How does a binder grip a surface where greasy side chains sit among charged ones? On the bacterial large ribosomal subunit protein uL13, the site in question mixes leucine and methionine on helices with lysine, arginine and glutamate nearby. Covering nonpolar groups is generally favorable, but taking water away from charged ones has a cost.

The target sequence: MKTFTATPETVTRDWFVVDADGKTLGRIATEIALRLRGKHKPEYTPHVDTGDYIIVINAEKVTVTGNKAQGKTYYSHSGFPGGIKQISFEKLQAHKPEMIIEKAVKGMLPKGPLGRAMFRKLKVYAGAEHNHAAQQPQVLDI

The starting binder, a 113-residue nanobody: EVQLVESGGGVVQPGGSLRLSCVASRITHGIKNMAWYRQTPGNQRDWLATIAGDDLLLYADSVKGRFTVSRDNAKNTVYLQMNSLRPEDTALYYCRDLNRDYWGQGTLVTVSS

Here is the predicted structure of the unmutated complex.
């Protein structure tokens, strides 16, 4: 059987919604990253973005395992540790819960233009509502 | 094509330690995004830990504080250091390449009193 090679013109992209309520961050971020990269598709090609759109709702309710993740330092682009304020997971989750999921997933994506394109397909919402009803997203139970 | 080979499994007493290795072959790149899973009979593979990018380490509650994931890019190897092992840790342990979504064959860990 010949390997199918995707081009931007031949890629079919689906929309999924993931409910983060009660889900473990590491588990869902791992699966989200795989789907953004399109690894589960037969047309996967390393240099082409074959991934799907992933909506995450209830990001404010995601569960983070253990205290080491809460102690993780979040850095700005300045390149120096003192260029950003260190913030606990609990405070970050209270103010910007979307960022916890976004940062975990972004760390698993390629750097550069392809990875930025994959990351743009991730849509994270703190609460239960999202703005993508027209795309008729399918529930993804991960 | 990437091939992942786990090793280091075996029989150990409760409280003991094991170090699992996952060697990636036929890979021309580093091992940036890797995860460890385990599976008991009749159950789905259960996520344990992820090592991603330069500085992202995530652990499941069931293993936090006892297991440590690390990697050696020069050897294309990811490690799972397992300490304070319990009978509940008995399982087939898999590594997974998150960039290409490949799995290894698994290595069996048995913790028996």
């Amino acid at each position: 059987m010949k390997t199918f090679t995707a081009t931007p013109e031949t890629v079919t992209r689906d929309w999924f919604v993931v409910d983060a309520d009660g889900k473990t961050l590491g588990r869902i971020a791992t699966e989200i990253a795989l789907r953004l990269r399109g690894k589960h598709k037969p047309e996967y090609t390393p240099h082409v973005d074959t991934g799907d759109y992933i909506i995450v709702i209830n990001a404010e309710k995601v569960t983070v395992t253990g205290n080491k993740a809460q102690g993780k330092t979040y850095y700005s682009h300045s390149g120096f540790p003192g260029g950003i304020k260190q913030i606990s997971f609990e405070k970050l989750q209270a103010h910007k819960p979307e960022m916890i999921i976004e940062k975990a997933v972004k760390g698993m994506l390629p750097k550069g233009p392809l990875g930025r394109a994959m990351f743009r397909k991730l849509k994270v919402y703190a609460g239960a509502e999202h703005n993508h009803a027209a795309q008729q997203p399918q529930v993804l139970d991960i | 094509e990437v091939q992942l080979v786990e090793s280091g499994g075996g029989v150990v007493q409760p409280g003991g330690s094991l170090r699992l290795s996952c060697v990636a072959s036929r890979i021309t790149h580093g091992i940036k995004n890797m995860a460890w899973y385990r599976q008991t009979p009749g159950n789905q593979r259960d996520w344990l830990a992820t090592i991603a990018g330069d500085d992202l380490l995530l652990y499941a509650d069931s293993v936090k504080g006892r297991f440590t994931v690390s990697r050696d890019n020069a050897k294309n190897t990811v490690y799972l250091q397992m300490n304070s092992l319990r009978p509940e840790d008995t399982a087939l342990y898999y590594c997974r390449d998150l960039n290409r979504d490949y799995w290894g064959q698994g290595t069996l860990v048995t913790v028996s009193s």

Every structure here, and every verdict on binding, was computed rather than measured. Numbering runs sequentially along each chain, not by an antibody scheme. All changes were in the binder's recognition loops, CDR1, CDR2 and CDR3.

## Design 1: positions 33 and 50

Asn33 to Leu in CDR1 came with Thr50 to Arg in CDR2. Neither old residue had assignable contacts, because the starting nanobody could not be placed reliably on the target. The changes yielded a binder predicted to be looser. Its placement was also uncertain, and both were dropped.

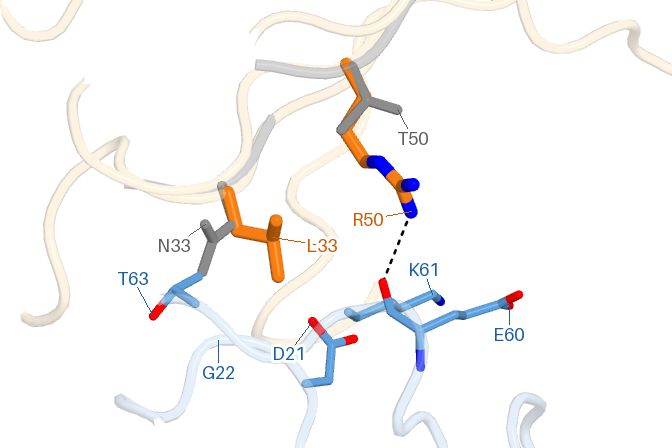
Asn33 to Leu and Thr50 to Arg near target Asp21, Glu60 and Lys61, with the old binder overlaid on the new pose, old side chains gray, new ones orange and target residues blue. Dashes in these pictures mark polar contacts in a single prediction; the text follows the consensus of the predictions, so the two can differ.

## Design 2: positions 33 and 101

Asn33 to Tyr was paired with Asp101 to Glu in CDR3, again without known contacts. The model suggested that this hindered recognition of the target. No dependable pose emerged to explain why.

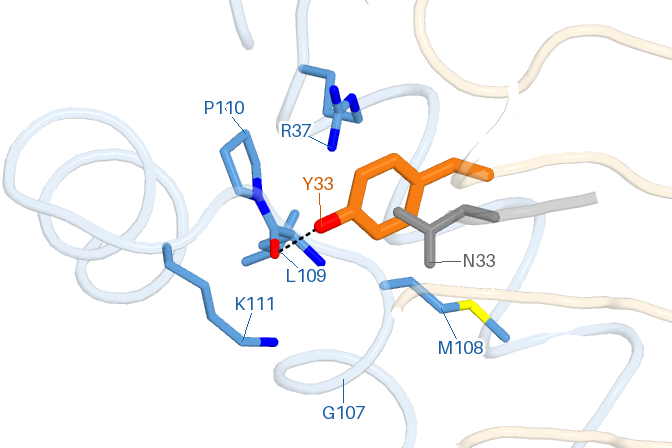
Asn33 to Tyr, with target Arg37, Met108 and Pro110.

## Design 3: positions 55 and 59

Asp55 to Leu and Tyr59 to Leu replaced two CDR2 residues whose partners were unknown. The binder bearing them underperformed the starting design in the prediction. This greasier loop still found no clear place on the target.

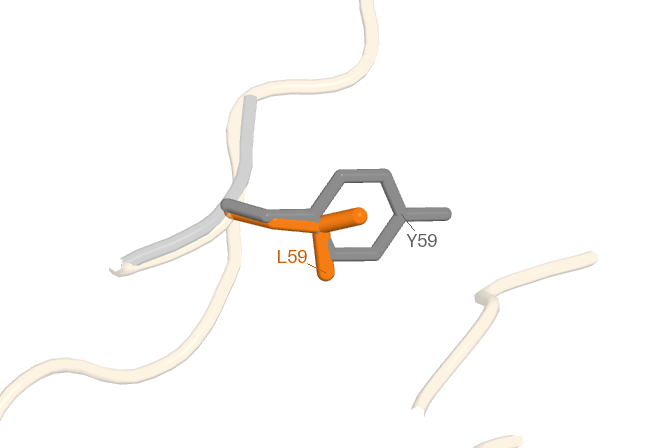
Tyr59 to Leu, with the old binder overlaid on the new pose and no target residue near enough to draw.

## Design 4: positions 58 and 98

Leu58 to Gly in CDR2 and Leu98 to Arg in CDR3 removed two nonpolar side chains with no established contacts. Per the model, the pair impaired recognition. The pose remained unresolved, and the starting sequence stayed the best design so far.

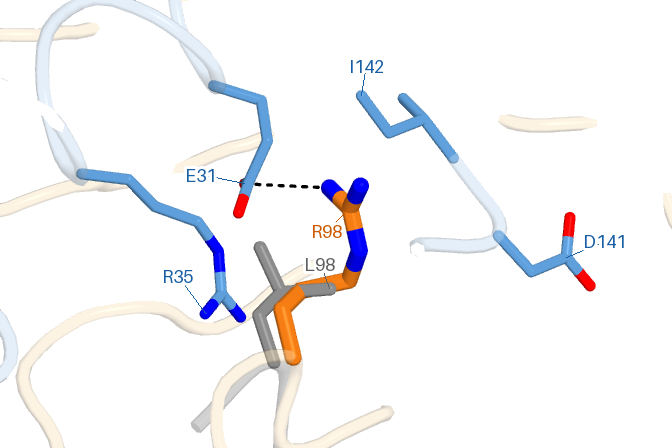
Leu98 to Arg near target Glu31, Arg35 and Asp141, with the old binder overlaid on the new pose.

## Design 5: positions 58 and 100

Leu58 to Phe came with Arg100 to Gly in CDR3, neither old residue having a defined partner. In this variant, predicted binding was far stronger than at the start, and both changes were kept.

A credible pose appeared. Phe58 lay against target Leu25, Gly26, Ala104 and Met108, while Gly100 made no consistent contact. Glycine and alanine leave room on a helix surface, and a flat ring may cover such a shallow patch better than a branched leucine.

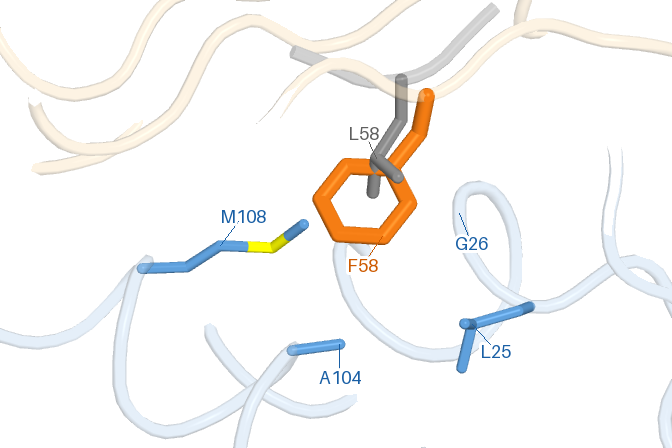
Leu58 to Phe, with target Leu25, Gly26, Ala104 and Met108.

## Design 6: positions 55 and 98

The changes were Asp55 to Glu and Leu98 to Tyr. Asp55 had no regular partner, while Leu98 rested on target Thr30 and Leu34. The result was a far looser predicted binder than design 5, with no reliable pose. Tyrosine may have been too bulky for the leucine's place, though its effect was not isolated.

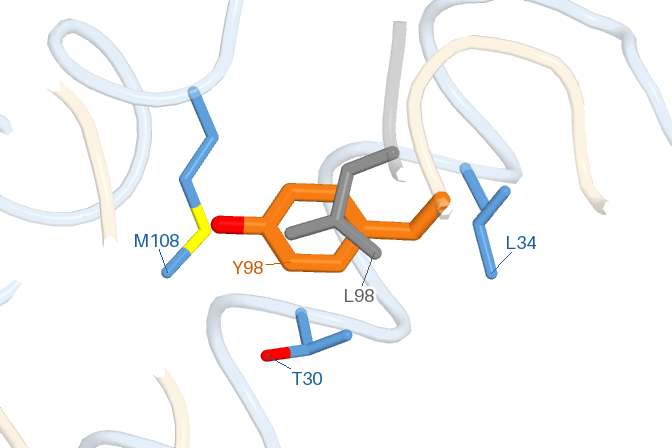
Leu98 to Tyr, with target Thr30, Leu34 and Met108.

## Design 7: positions 56 and 58

Leu56 to Arg accompanied Phe58 to Ala. Leu56 had grazed target Lys103, Ala104 and Gly107, beside the patch under Phe58. The model suggested that these changes greatly hindered recognition, and the pose became uncertain. Alanine would leave the patch mostly uncovered, and arginine might be repelled by the target's lysine.

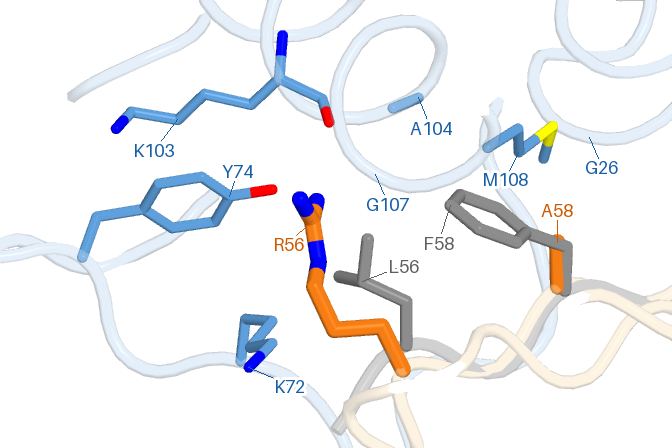
Phe58 to Ala and Leu56 to Arg, overlaid on the earlier pose near target Lys103, Ala104 and Met108.

## Design 8: positions 58 and 101

Phe58 to Leu took the ring off the target's Met108 patch, and Asp101 to Ser shortened a residue lying against target Leu34. This binder fell far below design 5 in the prediction and could not be placed with confidence. Leucine may be a poor substitute for a ring, but the serine could share the blame.

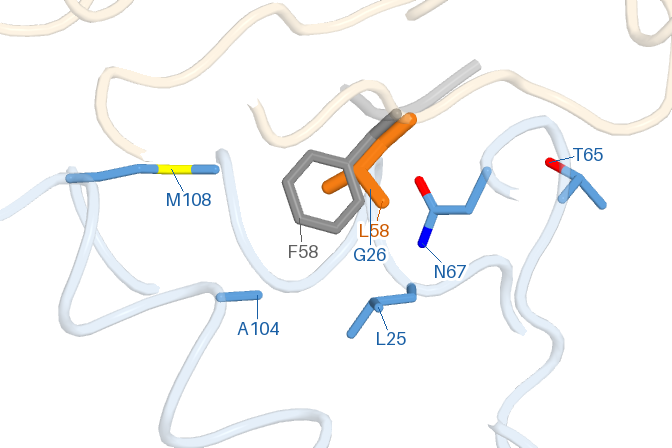
Phe58 to Leu, with target Leu25, Gly26, Ala104 and Met108.

## Design 9: positions 58 and 98

Phe58 to Tyr added a hydroxyl to the ring over target Met108, while Leu98 to Tyr enlarged the residue on target Thr30 and Leu34. Per the model, recognition was severely impaired. No trustworthy contacts remained. Tyr98 had also appeared in design 6, making it the likelier cause.

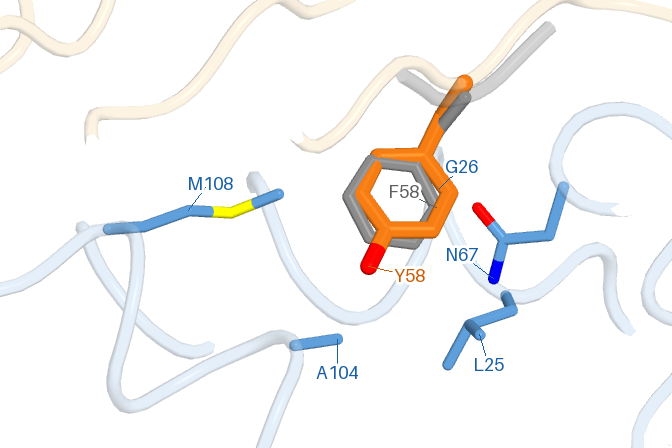
Phe58 to Tyr, with target Gly26, Asn67 and Met108.

## Design 10: positions 55 and 101

Asp55 to Tyr and Asp101 to Glu enlarged two aspartates, the first without a steady partner and the second touching target Leu34. Computed binding was far weaker than in design 5. With no dependable pose, the contacts offered no explanation, although Glu101 had also accompanied a loss in design 2.

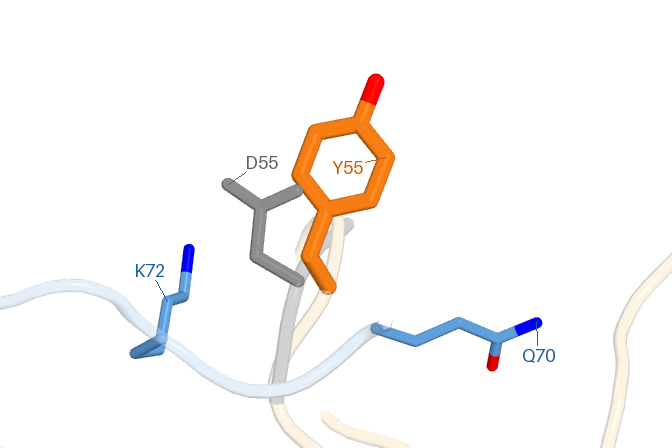
Asp55 to Tyr, overlaid on the earlier pose near target Gln70 and Lys72.

## Design 11: positions 55 and 100

Asp55 to Asn and Gly100 to Arg altered two residues that made no lasting contact. They yielded a binder predicted to be about equivalent to design 5, which remained the best design so far.

Asn55 found no partner, and Arg100 only brushed target Lys39 and Pro46. Since the original arginine returned at little apparent cost, Phe58 probably accounted for the gain in design 5.

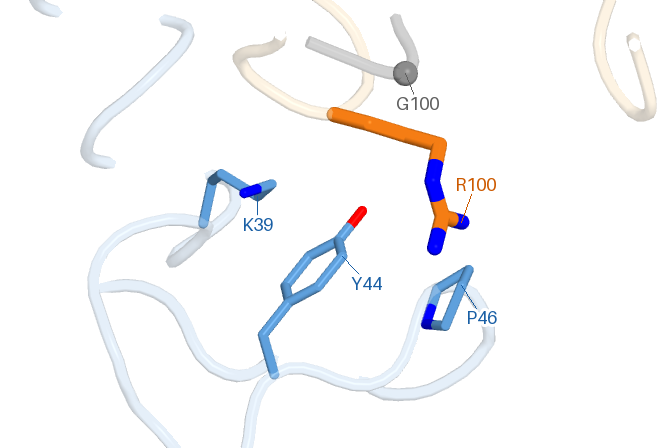
Gly100 to Arg, with target Lys39, Tyr44 and Pro46.

## Design 12: positions 33 and 58

Asn33 to Val was combined with Phe58 to Tyr. Both old residues touched target Met108, with Phe58 also covering Leu25, Gly26 and Ala104. The model suggested that the pair enhanced recognition, and both were carried forward.

Val33 sat against target Met108, and Tyr58 against Gly26, Ala104 and Met108. Elsewhere, binder Asn99 gained hydrogen bonds to target Arg37 and Lys39. Valine plausibly suits a nonpolar methionine better than an amide does, though either change could have helped. Tyr58 was evidently acceptable, adding to the suspicion of Tyr98 in design 9.

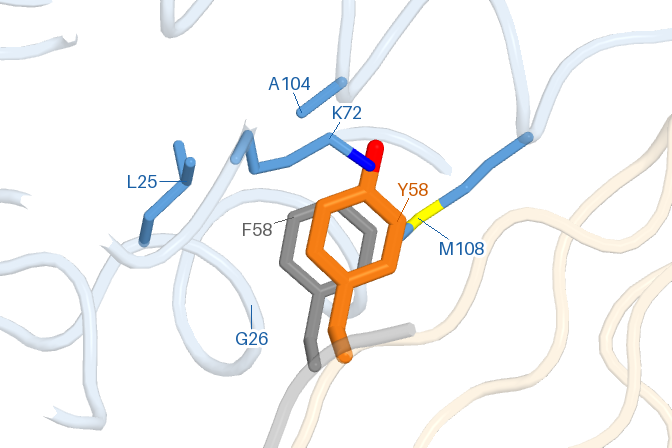
Phe58 to Tyr, with target Gly26, Ala104 and Met108.

## Design 13: positions 58 and 101

Tyr58 to Leu replaced the ring on target Gly26, Ala104 and Met108, and Asp101 to Leu replaced the acid beside target Leu34. This binder was predicted to underperform design 12 by a wide margin, and its pose was unreliable. As in design 8, the ring and the aspartate left together, so their effects could not be separated.

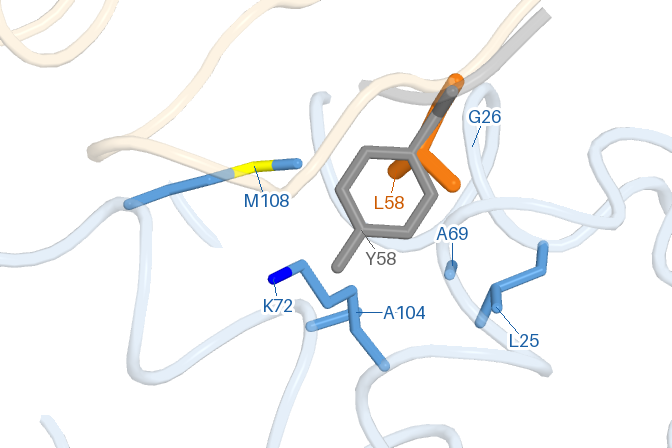
Tyr58 to Leu, with target Gly26, Ala104 and Met108.

## Design 14: positions 33 and 58

Val33 to Asn and Tyr58 to Leu restored the starting residues at two positions touching target Met108. Per the model, this sharply impaired recognition relative to design 12.

Here the pose could still be read. Asn33 hydrogen-bonded to the backbone of target Met108, but Leu58 reached only Gly26. Binder Trp47 picked up target Thr24, while binder Thr50, Lys64 and Asn99 lost contacts with target Met108, Gly66 and Lys39, respectively. Poorer coverage of the methionine was a likely cause.

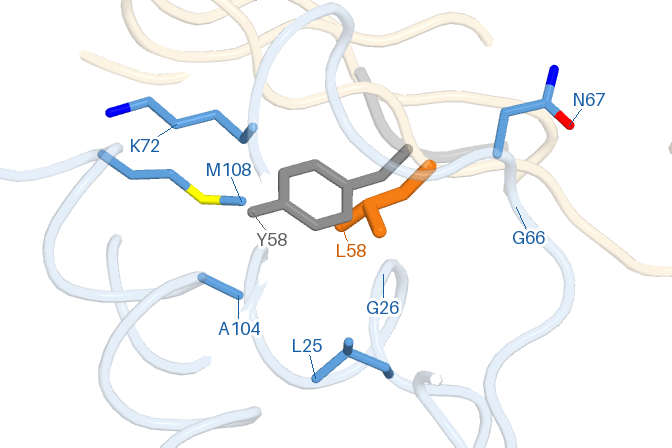
Tyr58 to Leu, with target Gly26, Gly66 and Met108.

## Design 15: positions 58 and 98

Tyr58 to Asp altered the residue over target Gly26, Ala104 and Met108, and Leu98 to Phe the one on Thr30 and Leu34. Modelled binding was far weaker than in design 12, with no settled pose. Burying a charge on a nonpolar patch would be costly, and a ring at position 98 may again have fitted poorly.

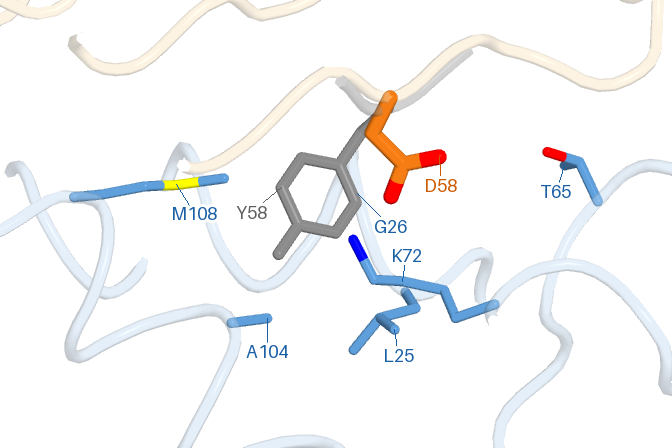
Tyr58 to Asp, overlaid on the earlier pose near target Leu25, Ala104 and Met108.

## Design 16: positions 56 and 99

Leu56 to Ile came with Asn99 to Phe. Leu56 had no stable contact in design 12, while Asn99 hydrogen-bonded to target Arg37 and Lys39. The changes yielded a tighter predicted binder, which became the best design so far.

The pose shifted. Ile56 met target Lys72, and Phe99 lay against Arg37, Leu109 and Pro110, with a backbone hydrogen bond to Arg37. Binder His29 and Trp47 gained contacts with target Pro42 and Thr30, respectively, and binder Gly100 made a backbone hydrogen bond to target Lys41. Binder Lys64 left target Gly66. A ring can nestle against proline and the long arm of arginine, which may explain part of the gain, though neither change was tested alone.

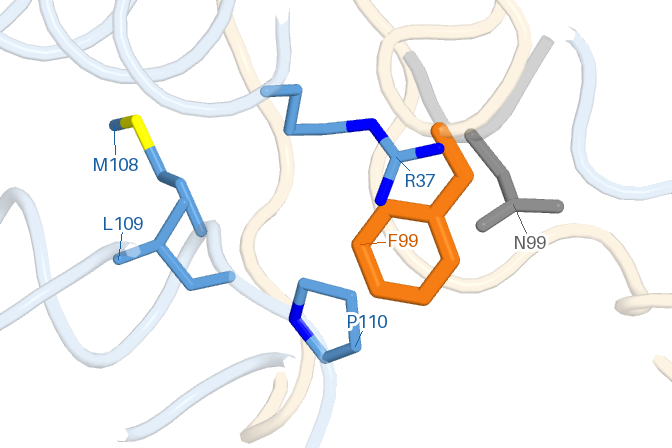
Asn99 to Phe, with target Arg37, Leu109 and Pro110.

## Design 17: positions 57 and 100

Leu57 to Val trimmed a residue resting on target Lys68, and Gly100 to Leu replaced one with a backbone hydrogen bond to target Lys41. The model suggested that recognition was essentially unaffected, so design 16 was retained.

Val57 skimmed target Gln70, and Leu100 skimmed Arg37. Binder Ala52 gained a contact with target Gly107, while binder His29 and Tyr102 lost theirs with the target loop from Lys41 to Glu43. Those contacts may have been dispensable, or their loss offset.

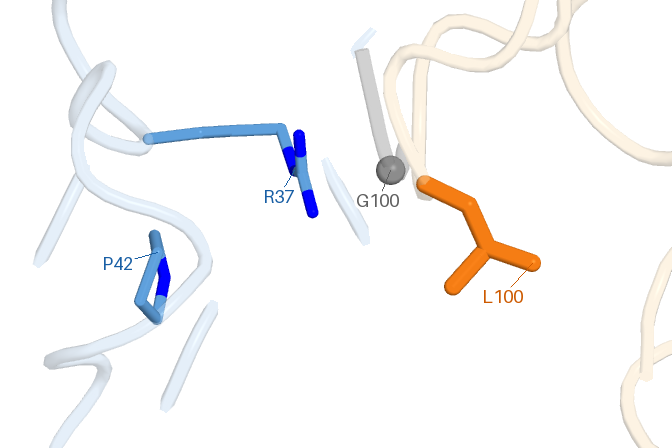
Gly100 to Leu, with target Arg37 and Pro42.

## Design 18: positions 57 and 99

Leu57 to Phe changed the neighbor of target Lys68, and Phe99 to Arg replaced the ring on target Arg37, Leu109 and Pro110. The binder bearing them underperformed design 16 in the prediction.

Phe57 made only glancing contact with target Ala69. Arg99 kept the backbone hydrogen bond to target Arg37 but packed only against Pro110. Binder Trp47 gained target Thr24, while the contact with target Pro42 and the backbone hydrogen bonds to Lys41 disappeared. Lost packing and a positive charge beside target Arg37 may both have hurt.

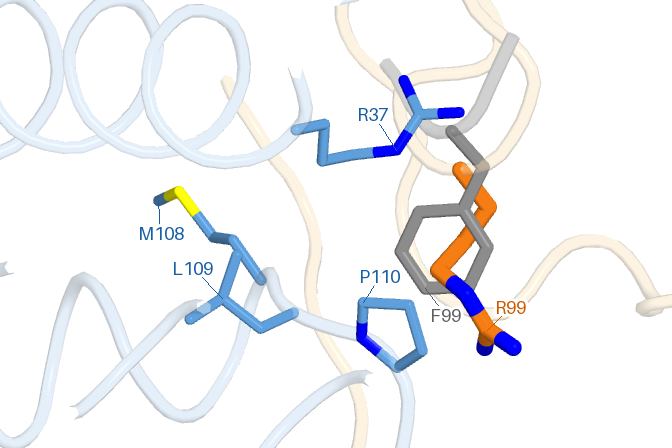
Phe99 to Arg, with target Arg37, Leu109 and Pro110.

## What the predictions favor

Design 16 was the best overall, predicted to bind far better than the start and with a confidently modelled interface. It carried Asn33 to Val, Leu56 to Ile, Leu58 to Tyr, Asn99 to Phe and Arg100 to Gly.

Its sequence: EVQLVESGGGVVQPGGSLRLSCVASRITHGIKVMAWYRQTPGNQRDWLATIAGDDILYYADSVKGRFTVSRDNAKNTVYLQMNSLRPEDTALYYCRDLFGDYWGQGTLVTVSS

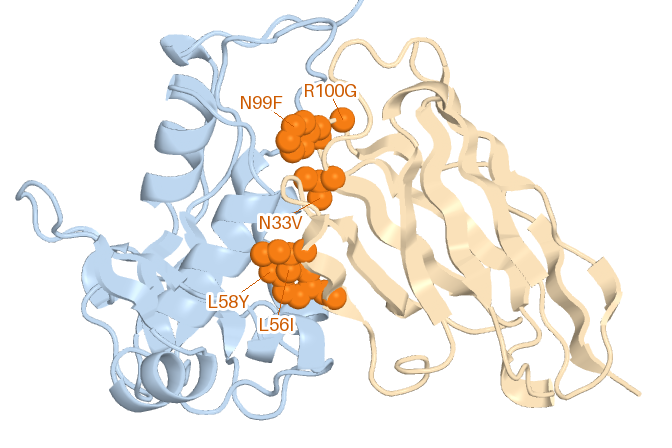
The final complex, with the target pale blue, the binder pale orange and side chains that differ from the start as orange spheres.

Above all, the predictions favor an aromatic ring, Phe or Tyr, at binder position 58, covering target Leu25, Gly26, Ala104 and Met108. On evidence from paired changes, they also favor valine at 33 against the same methionine, isoleucine at 56 beside target Lys72, and phenylalanine at 99 over target Arg37, Leu109 and Pro110.

Several original residues complete the modelled interface. Binder Leu98 and Asp101 cover target Leu34, binder Trp47 and Thr50 meet target Thr30, and backbone hydrogen bonds tie CDR3 to target Arg37 and Lys41. Position 100 appears tolerant, accepting Gly, Arg or Leu.

The predictions argue against Leu, Ala or Asp at 58, a ring at 98, arginine at 99 and replacing Asp101, though each was tried alongside another change. What they favor on this target is nonpolar side chains sized to each patch, with hydrogen bonds along the charged rim.